# A nanobody against a Bacteroidota four-helix bundle

A tyrosine, with its broad ring and polar tip, stood among isoleucines on the helical surface studied here. The target was a four-helix bundle protein from Bacteroidota, possibly one domain of a larger chain. All structures and binding outcomes below were computed, and none came from an assay.

Target sequence: MKSHKDLDIYNLAFEYAVEVHKLTLKLPKYELYEQGSQVRRSSKSIKDNIIEGYGRKAYKNDFIKFLIYAYASLLECKSQLEMISQLYPDLEVESMIVKYDELGAKIYKFTNYVESNWKTNR

Starting nanobody: QVQLVESGGGLVQAGGSLRLSCAASGLGFRFYGFGWFRQAPGKEREFVAAISFDGRTDYADSVKGRFTISRDNSKNTQYLQMNSLKPEDTAVYYCAAVEVGRSFREEDFEYWGQGTQVTVSS

Predicted structure:
Amino acid sequence: MKSHKDLDIYNLAFEYAVEVHKLTLKLPKYELYEQGSQVRRSSKSIKDNIIEGYGRKAYKNDFIKFLIYAYASLLECKSQLEMISQLYPDLEVESMIVKYDELGAKIYKFTNYVESNWKTNR
Amino acid sequence: QVQLVESGGGLVQAGGSLRLSCAASGLGFRFYGFGWFRQAPGKEREFVAAISFDGRTDYADSVKGRFTISRDNSKNTQYLQMNSLKPEDTAVYYCAAVEVGRSFREEDFEYWGQGTQVTVSS
Repeated sequence: MKSHKDLDIYNLAFEYAVEVHKLTLKLPKYELYEQGSQVRRSSKSIKDNIIEGYGRKAYKNDFIKFLIYAYASLLECKSQLEMISQLYPDLEVESMIVKYDELGAKIYKFTNYVESNWKTNR
Repeated sequence: QVQLVESGGGLVQAGGSLRLSCAASGLGFRFYGFGWFRQAPGKEREFVAAISFDGRTDYADSVKGRFTISRDNSKNTQYLQMNSLKPEDTAVYYCAAVEVGRSFREEDFEYWGQGTQVTVSS
């Protein structure tokens, strides 16, 4: 079995978490500990849940569970970026929102792939 | 097109049992939590029970210990087992679906069934 680094969804989630981290450093100082902290946590949780699921990939239902946790973190992250977009339009966060839409579709598709192609019931 | 279809309602004597089913179609079942709400004539709709995508449950105090919510991901169906029924349980029961990552507050439930009547005679 290849490593988790062969998963597109993990690599994109990692890359986007780095981009979000850097983006939050452009927020007003007090937001560093408010909205910036929230979205840094949620963006990193996406890749963390993917790797947790990968570590449990021998068990179909465990893998799927953590992929769905990753998807939930992505929805949270997207919602937080949408708020930041409304409050700070000059930051141009809309491209990140589009990227997260695409990543969400990829996680959804991969979860269905695991559901259909993994043989274990645990 | 999302559909939630309740079944299993009917007339039962106090102390009896009923099992409600809610079949879901047109959504990625594993990406949703589910709930049951009920509305008696002349009253506001109230929370009964909810189950998260990964099986965690929550219950209204008035039904704890008597009602059990469950889900079967392979059948795209969730269930409400109602035991020790009382006349005050008489209501129309609605199943509802909420996307992963949202709360079990009534306003967070996106999809609703048409309802099934439960009548408990004294």

Numbering runs sequentially along each chain, without an antibody scheme. Each design was made from, and compared with, the best so far, called the reference. Mutations were always in the nanobody, whose binding loops are CDR1, CDR2 and CDR3.

## The loops across the helical face

The first design combined Phe29→Tyr and Arg30→Met in CDR1 with Phe53→Trp in CDR2. Phe29 had no steady contact, while Arg30 lay against target Ile64, hydrogen-bonded to Asn61 and formed a salt bridge with Glu115. Phe53 covered target Lys65, Ile68 and Tyr69. The design was much less likely to bind, by the model. It had no reliable placement, and the three effects could not be separated.

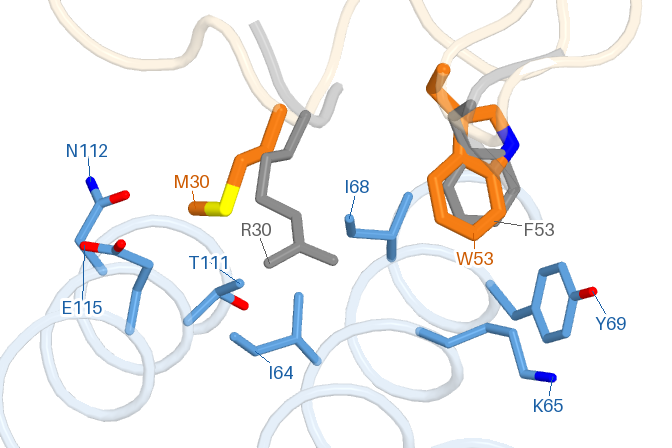
Arg30→Met and Phe53→Trp near target Ile64, Ile68 and Glu115, with old side chains gray, new ones orange and target residues blue. In every panel, a dashed line is a polar contact in that particular model; only those that persist from model to model count as bonds in the text.

Phe53→Trp was next joined by Phe31→Arg and, in CDR3, Glu99→Gln. Phe31 had nestled among target Ile68, Tyr71, Tyr108 and Thr111, and Glu99 had met Leu75. Predicted binding weakened greatly, with no dependable pose. Putting a charge into that largely nonpolar patch was one plausible cost.

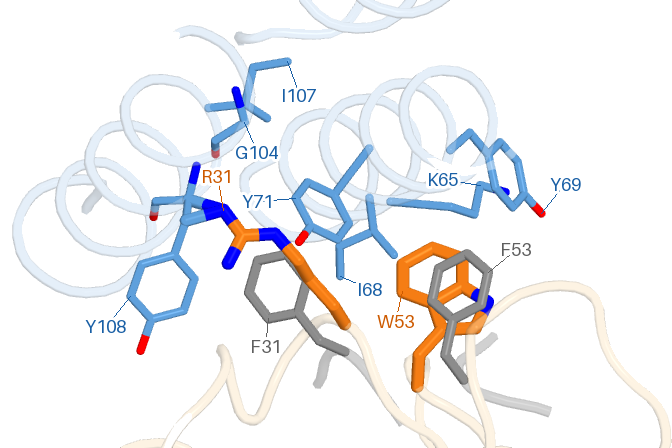
Phe31→Arg and Phe53→Trp with target Lys65, Ile68, Tyr71 and Tyr108.

Another design paired Phe53→Trp with Gly28→Tyr, replacing a CDR1 glycine that only grazed target Tyr108. It was expected to be a weaker binder. Its position was uncertain, so whether the two larger rings had room remained unknown.

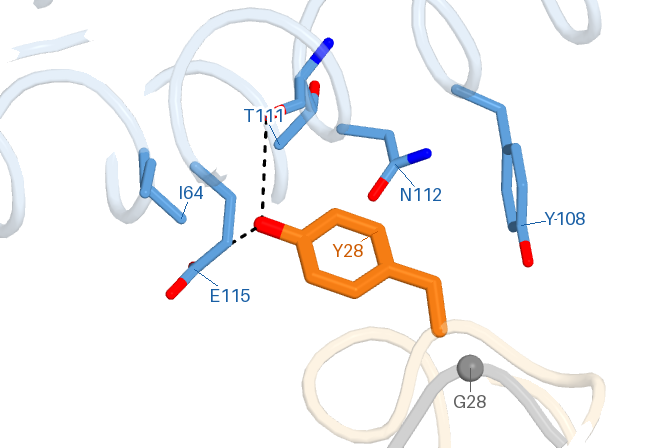
Gly28→Tyr with target Tyr108, Thr111, Asn112 and Glu115.

Gly28→Tyr was then combined with Ser103→Thr, at a CDR3 position lacking steady contact. The pair was predicted to weaken binding. Tyr28 rested against target Tyr108, Asn112 and Glu115, hydrogen-bonding to Glu115 and the backbone of Thr111 and Asn112, while Thr103 stayed free. Nanobody Val100 gained target Tyr71 but lost Ala72, and Glu99 left Leu75. The gains in CDR1 may have come at the expense of CDR3's fit.

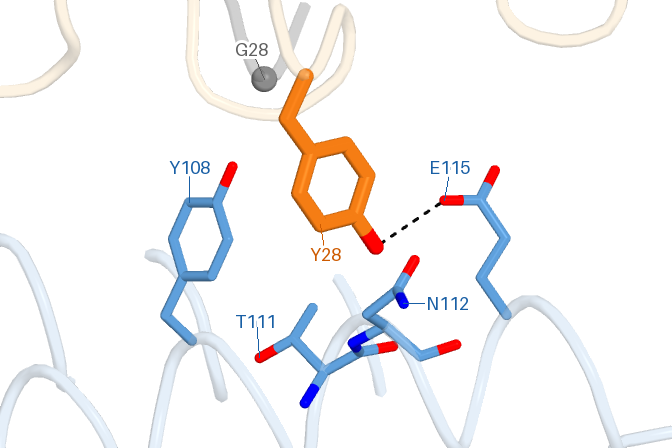
Gly28→Tyr beside target Tyr108, Thr111, Asn112 and Glu115.

Arg30→Met, which removed the charge facing target Glu115, was next tried with Val100→Pro. Val100 had sat against target Ile68 and Ala72. The model rated this design far less likely to bind and could not place it reliably. Either the lost polar contacts or a stiffened CDR3 might have contributed.

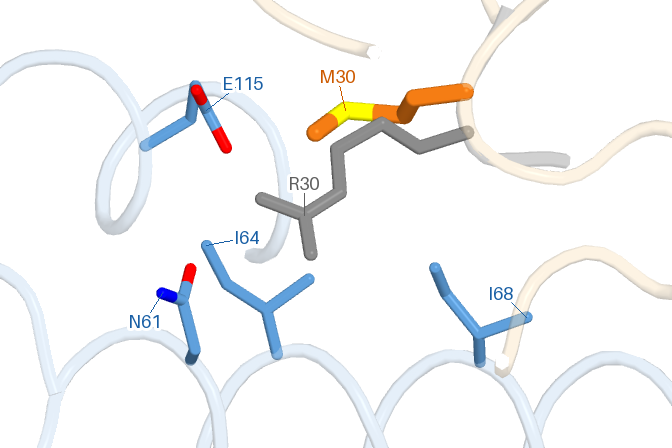
Arg30→Met, overlaid on the reference pose, with target Asn61, Ile64 and Glu115.

Gly28→Tyr, Phe53→Trp and Val100→Pro were then made together, altering the residues beside target Tyr108, Tyr69 and Ala72, respectively. This design was expected to be a stronger binder and became the reference. The nanobody shifted, laying Tyr28 across target Tyr71, Gly104, Ala105 and Tyr108. Trp53 covered Ile64, Lys65 and Ile68, and Pro100 met Ile68, Tyr71, Ala72 and Leu75. Nanobody Phe31 gained target Ile107 and Arg30 gained Tyr108, although the hydrogen bonds from Arg30 to target Asn61 and Asp54 to target Tyr69 disappeared.

Because the same two aromatic mutations had fared poorly without it, proline made the difference in this background. Its compact, rigid ring probably favored a pose in which Tyr28 could lie over the target's small glycine and alanine.

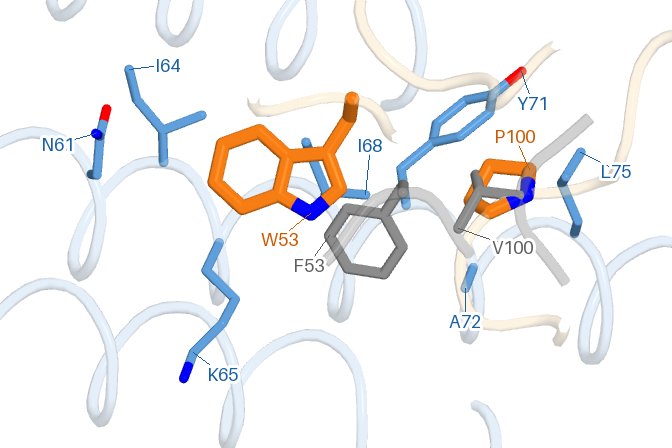
Phe53→Trp and Val100→Pro with target Ile64, Lys65, Ile68, Tyr71, Ala72 and Leu75.

## The patch around target Tyr71 and Tyr108

Arg30→Lys, Phe31→Tyr and Tyr32→Ser changed consecutive CDR1 residues. Arg30 had contacted target Tyr108 and Glu115; Phe31 had touched Ile68, Tyr71, Ile107, Tyr108 and Thr111; Tyr32 had brushed Leu75. Binding was predicted to weaken sharply, and no convincing pose emerged. A hydroxyl at position 31 may have been hard to accommodate among nonpolar neighbors.

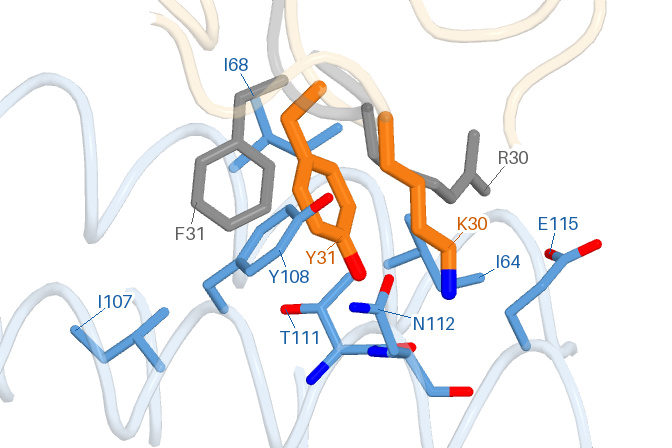
Phe31→Tyr and Arg30→Lys, overlaid on the reference pose, with target Ile68, Ile107, Tyr108 and Glu115.

Phe31→Leu, Tyr32→Ser and Trp53→Gln removed rings from that patch, from beside target Leu75 and from over Ile64, Lys65 and Ile68. A much weaker binder was expected. Its placement was unresolved, but the smaller side chains probably buried less nonpolar surface.

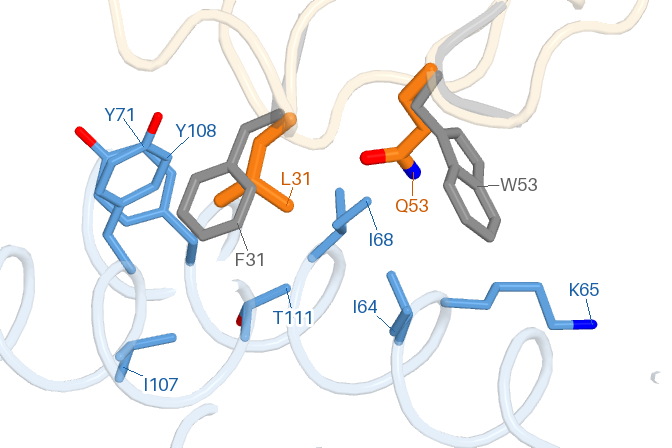
Phe31→Leu and Trp53→Gln, overlaid on the reference pose, with target Ile64, Ile68, Tyr71 and Tyr108.

Tyr28→Asn, Phe31→Ser and Pro100→Thr replaced residues that all bordered target Tyr71. By the model, binding became far less likely, with no settled pose. Small polar groups presumably made poor covers for this hydrophobic surface.

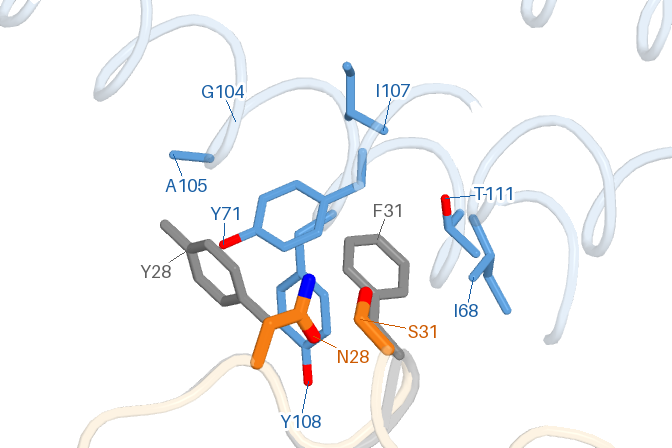
Phe31→Ser and Tyr28→Asn, overlaid on the reference pose, with target Tyr71, Gly104, Ala105 and Tyr108.

Tyr28→Ser, Phe31→Leu and Trp53→Phe shrank the side chains over target Gly104, Ile107 and Ile64, respectively. Together they were predicted to weaken binding greatly. No trustworthy pose resulted, suggesting that staying hydrophobic at positions 31 and 53 was not enough when all three lost bulk.

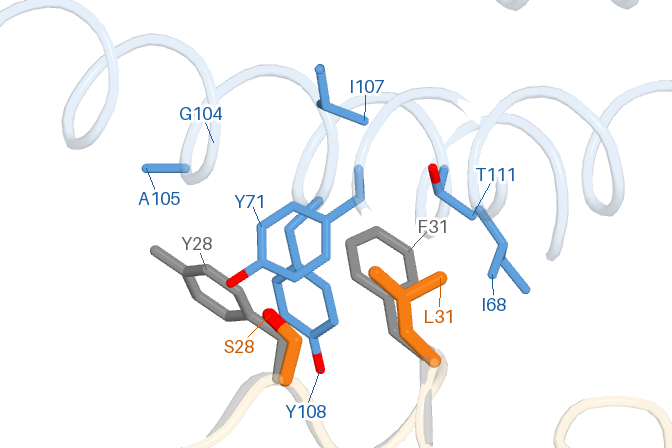
Tyr28→Ser and Phe31→Leu, overlaid on the reference pose, with target Tyr71, Gly104, Ile107 and Tyr108.

## The rim near target Leu75 and Glu115

Phe29→Tyr, Glu99→Met and Glu110→Gln altered a residue that skimmed target Tyr108 and two CDR3 glutamates that had no steady contact in the reference. The design was more likely to bind, by the model, and all three mutations were carried forward. Tyr29 still skimmed Tyr108, Met99 lightly touched Leu75, and Gln110 remained free. Nanobody Arg30 gained a hydrogen bond to target Asn112 and closer contact with Glu115. Removing two negative charges may have helped, but no mutation could be credited alone.

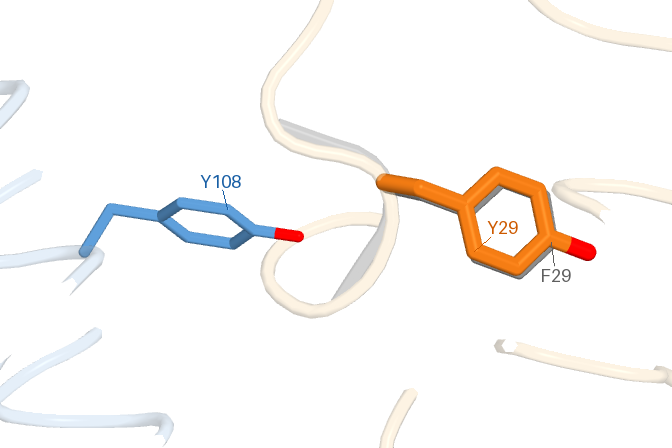
Phe29→Tyr beside target Tyr108.

Arg30→Ser was paired with Gly55→Arg in CDR2. Arg30 had engaged target Tyr108, Asn112 and Glu115, whereas Gly55 had no lasting partner. The pair was predicted to strengthen binding and gave the new reference. Ser30 only brushed target Ile68, Tyr108 and Asn112, Arg55 made no steady contact, and nanobody Pro100 regained target Ala72. These contacts did not readily explain the gain, but the salt bridge was evidently dispensable in this design.

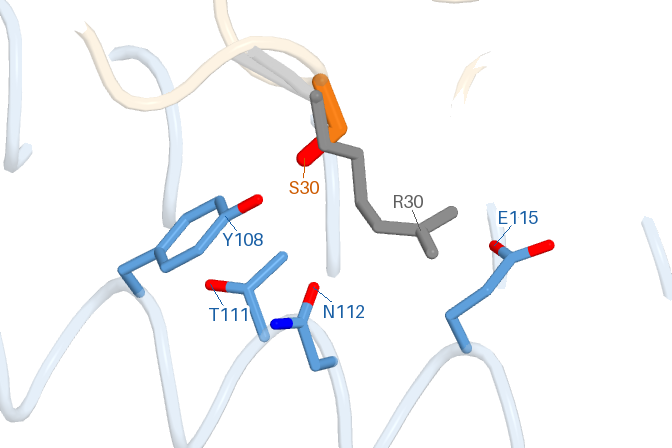
Arg30→Ser with target Tyr108, Thr111, Asn112 and Glu115.

## CDR1 and the groove by target Gly104

Phe31→Leu and Tyr32→Ile were combined with Gly101→Asp in CDR3. Phe31 had occupied its usual patch, Tyr32 had grazed target Tyr71 and Leu75, and Gly101 had grazed Ile68 and Tyr69. The design was expected to bind much more weakly and lacked a reliable pose. Lost aromatic surface and a new charge near target Ile68 were both possible causes.

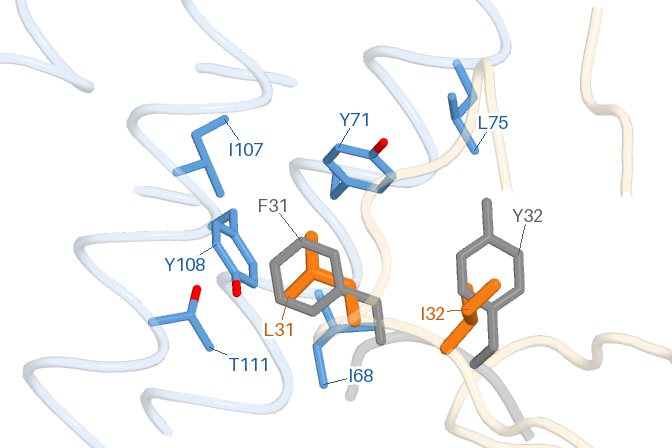
Phe31→Leu and Tyr32→Ile with target Ile68, Tyr71, Leu75 and Tyr108.

Tyr28→Lys and Tyr32→Arg introduced positive charges. Tyr28 had lain over target Tyr71, Gly104, Ala105 and Tyr108, hydrogen-bonding to the Ala105 backbone, while Tyr32 had sat at the edge by Leu75. Binding became far less likely in the model, which found no clear placement. Flexible, charged chains probably could not stand in for flat rings.

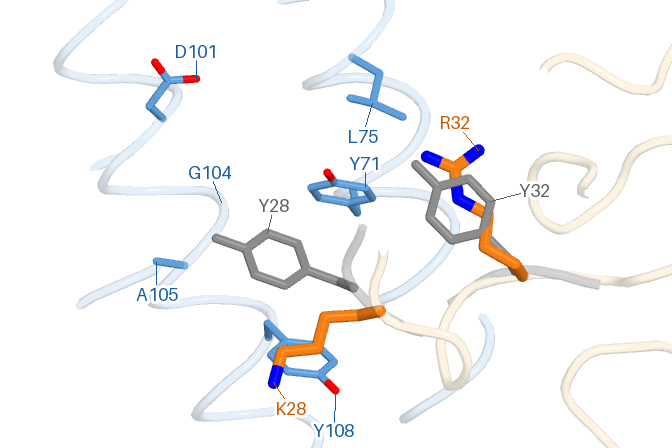
Tyr28→Lys and Tyr32→Arg, overlaid on the reference pose, with target Tyr71, Leu75, Asp101 and Tyr108.

Tyr28→Phe and Phe31→Trp kept both residues flanking target Tyr108 aromatic. The predicted result was a much weaker binder with an uncertain pose. Phenylalanine lacked the hydroxyl that may have bonded to target Ala105, and tryptophan may have overfilled the space by Ile107.

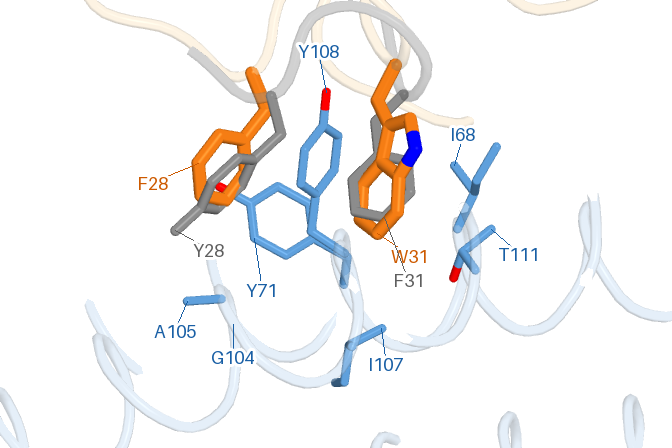
Phe31→Trp and Tyr28→Phe with target Tyr71, Ala105, Ile107 and Tyr108.

Tyr28→Asn, Phe31→Ser and Tyr32→Arg replaced three CDR1 rings that all touched target Tyr71. They were predicted to weaken binding severely. No credible pose remained, consistent with the loss of much of the loop's nonpolar surface.

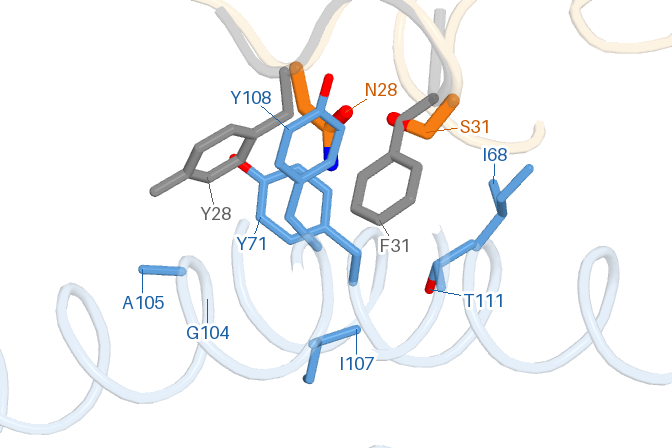
Tyr28→Asn and Phe31→Ser, overlaid on the reference pose, with target Ile68, Tyr71, Gly104 and Tyr108.

## What the target favored

The best design was the reference formed by Arg30→Ser and Gly55→Arg, which also carried Tyr28, Tyr29, Trp53, Met99, Pro100 and Gln110. It had a confidently modelled interface and was expected to be a far stronger binder than the starting nanobody.

Final nanobody: QVQLVESGGGLVQAGGSLRLSCAASGLYYSFYGFGWFRQAPGKEREFVAAISWDRRTDYADSVKGRFTISRDNSKNTQYLQMNSLKPEDTAVYYCAAVMPGRSFREEDFQYWGQGTQVTVSS

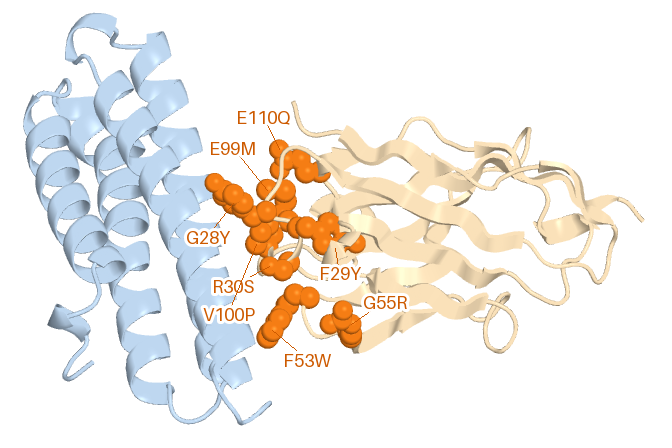
The final complex, with the target pale blue, the nanobody pale orange and side chains that differ from the start as orange spheres.

The predictions favored four nanobody rings on a largely nonpolar helical face. Position 28 suited a tyrosine, lying between target Tyr71 and Tyr108, over Gly104 and Ala105, and bonding to the Ala105 backbone. Position 31 suited a phenylalanine against target Ile68, Tyr71, Ile107, Tyr108 and Thr111. A broad tryptophan at 53 covered target Asn61, Ile64, Lys65 and Ile68, and a compact proline at 100 fitted against Tyr71, Ala72 and Leu75. Tyr28, Trp53 and Pro100 were favored as a set, since designs with only some of them had fallen behind.

The rim allowed more variation and did not require a salt bridge to target Glu115. The predictions disfavored designs that put small or charged residues in place of the central rings, or that replaced nanobody Phe31 or Tyr32 at all, although those mutations were never tested singly.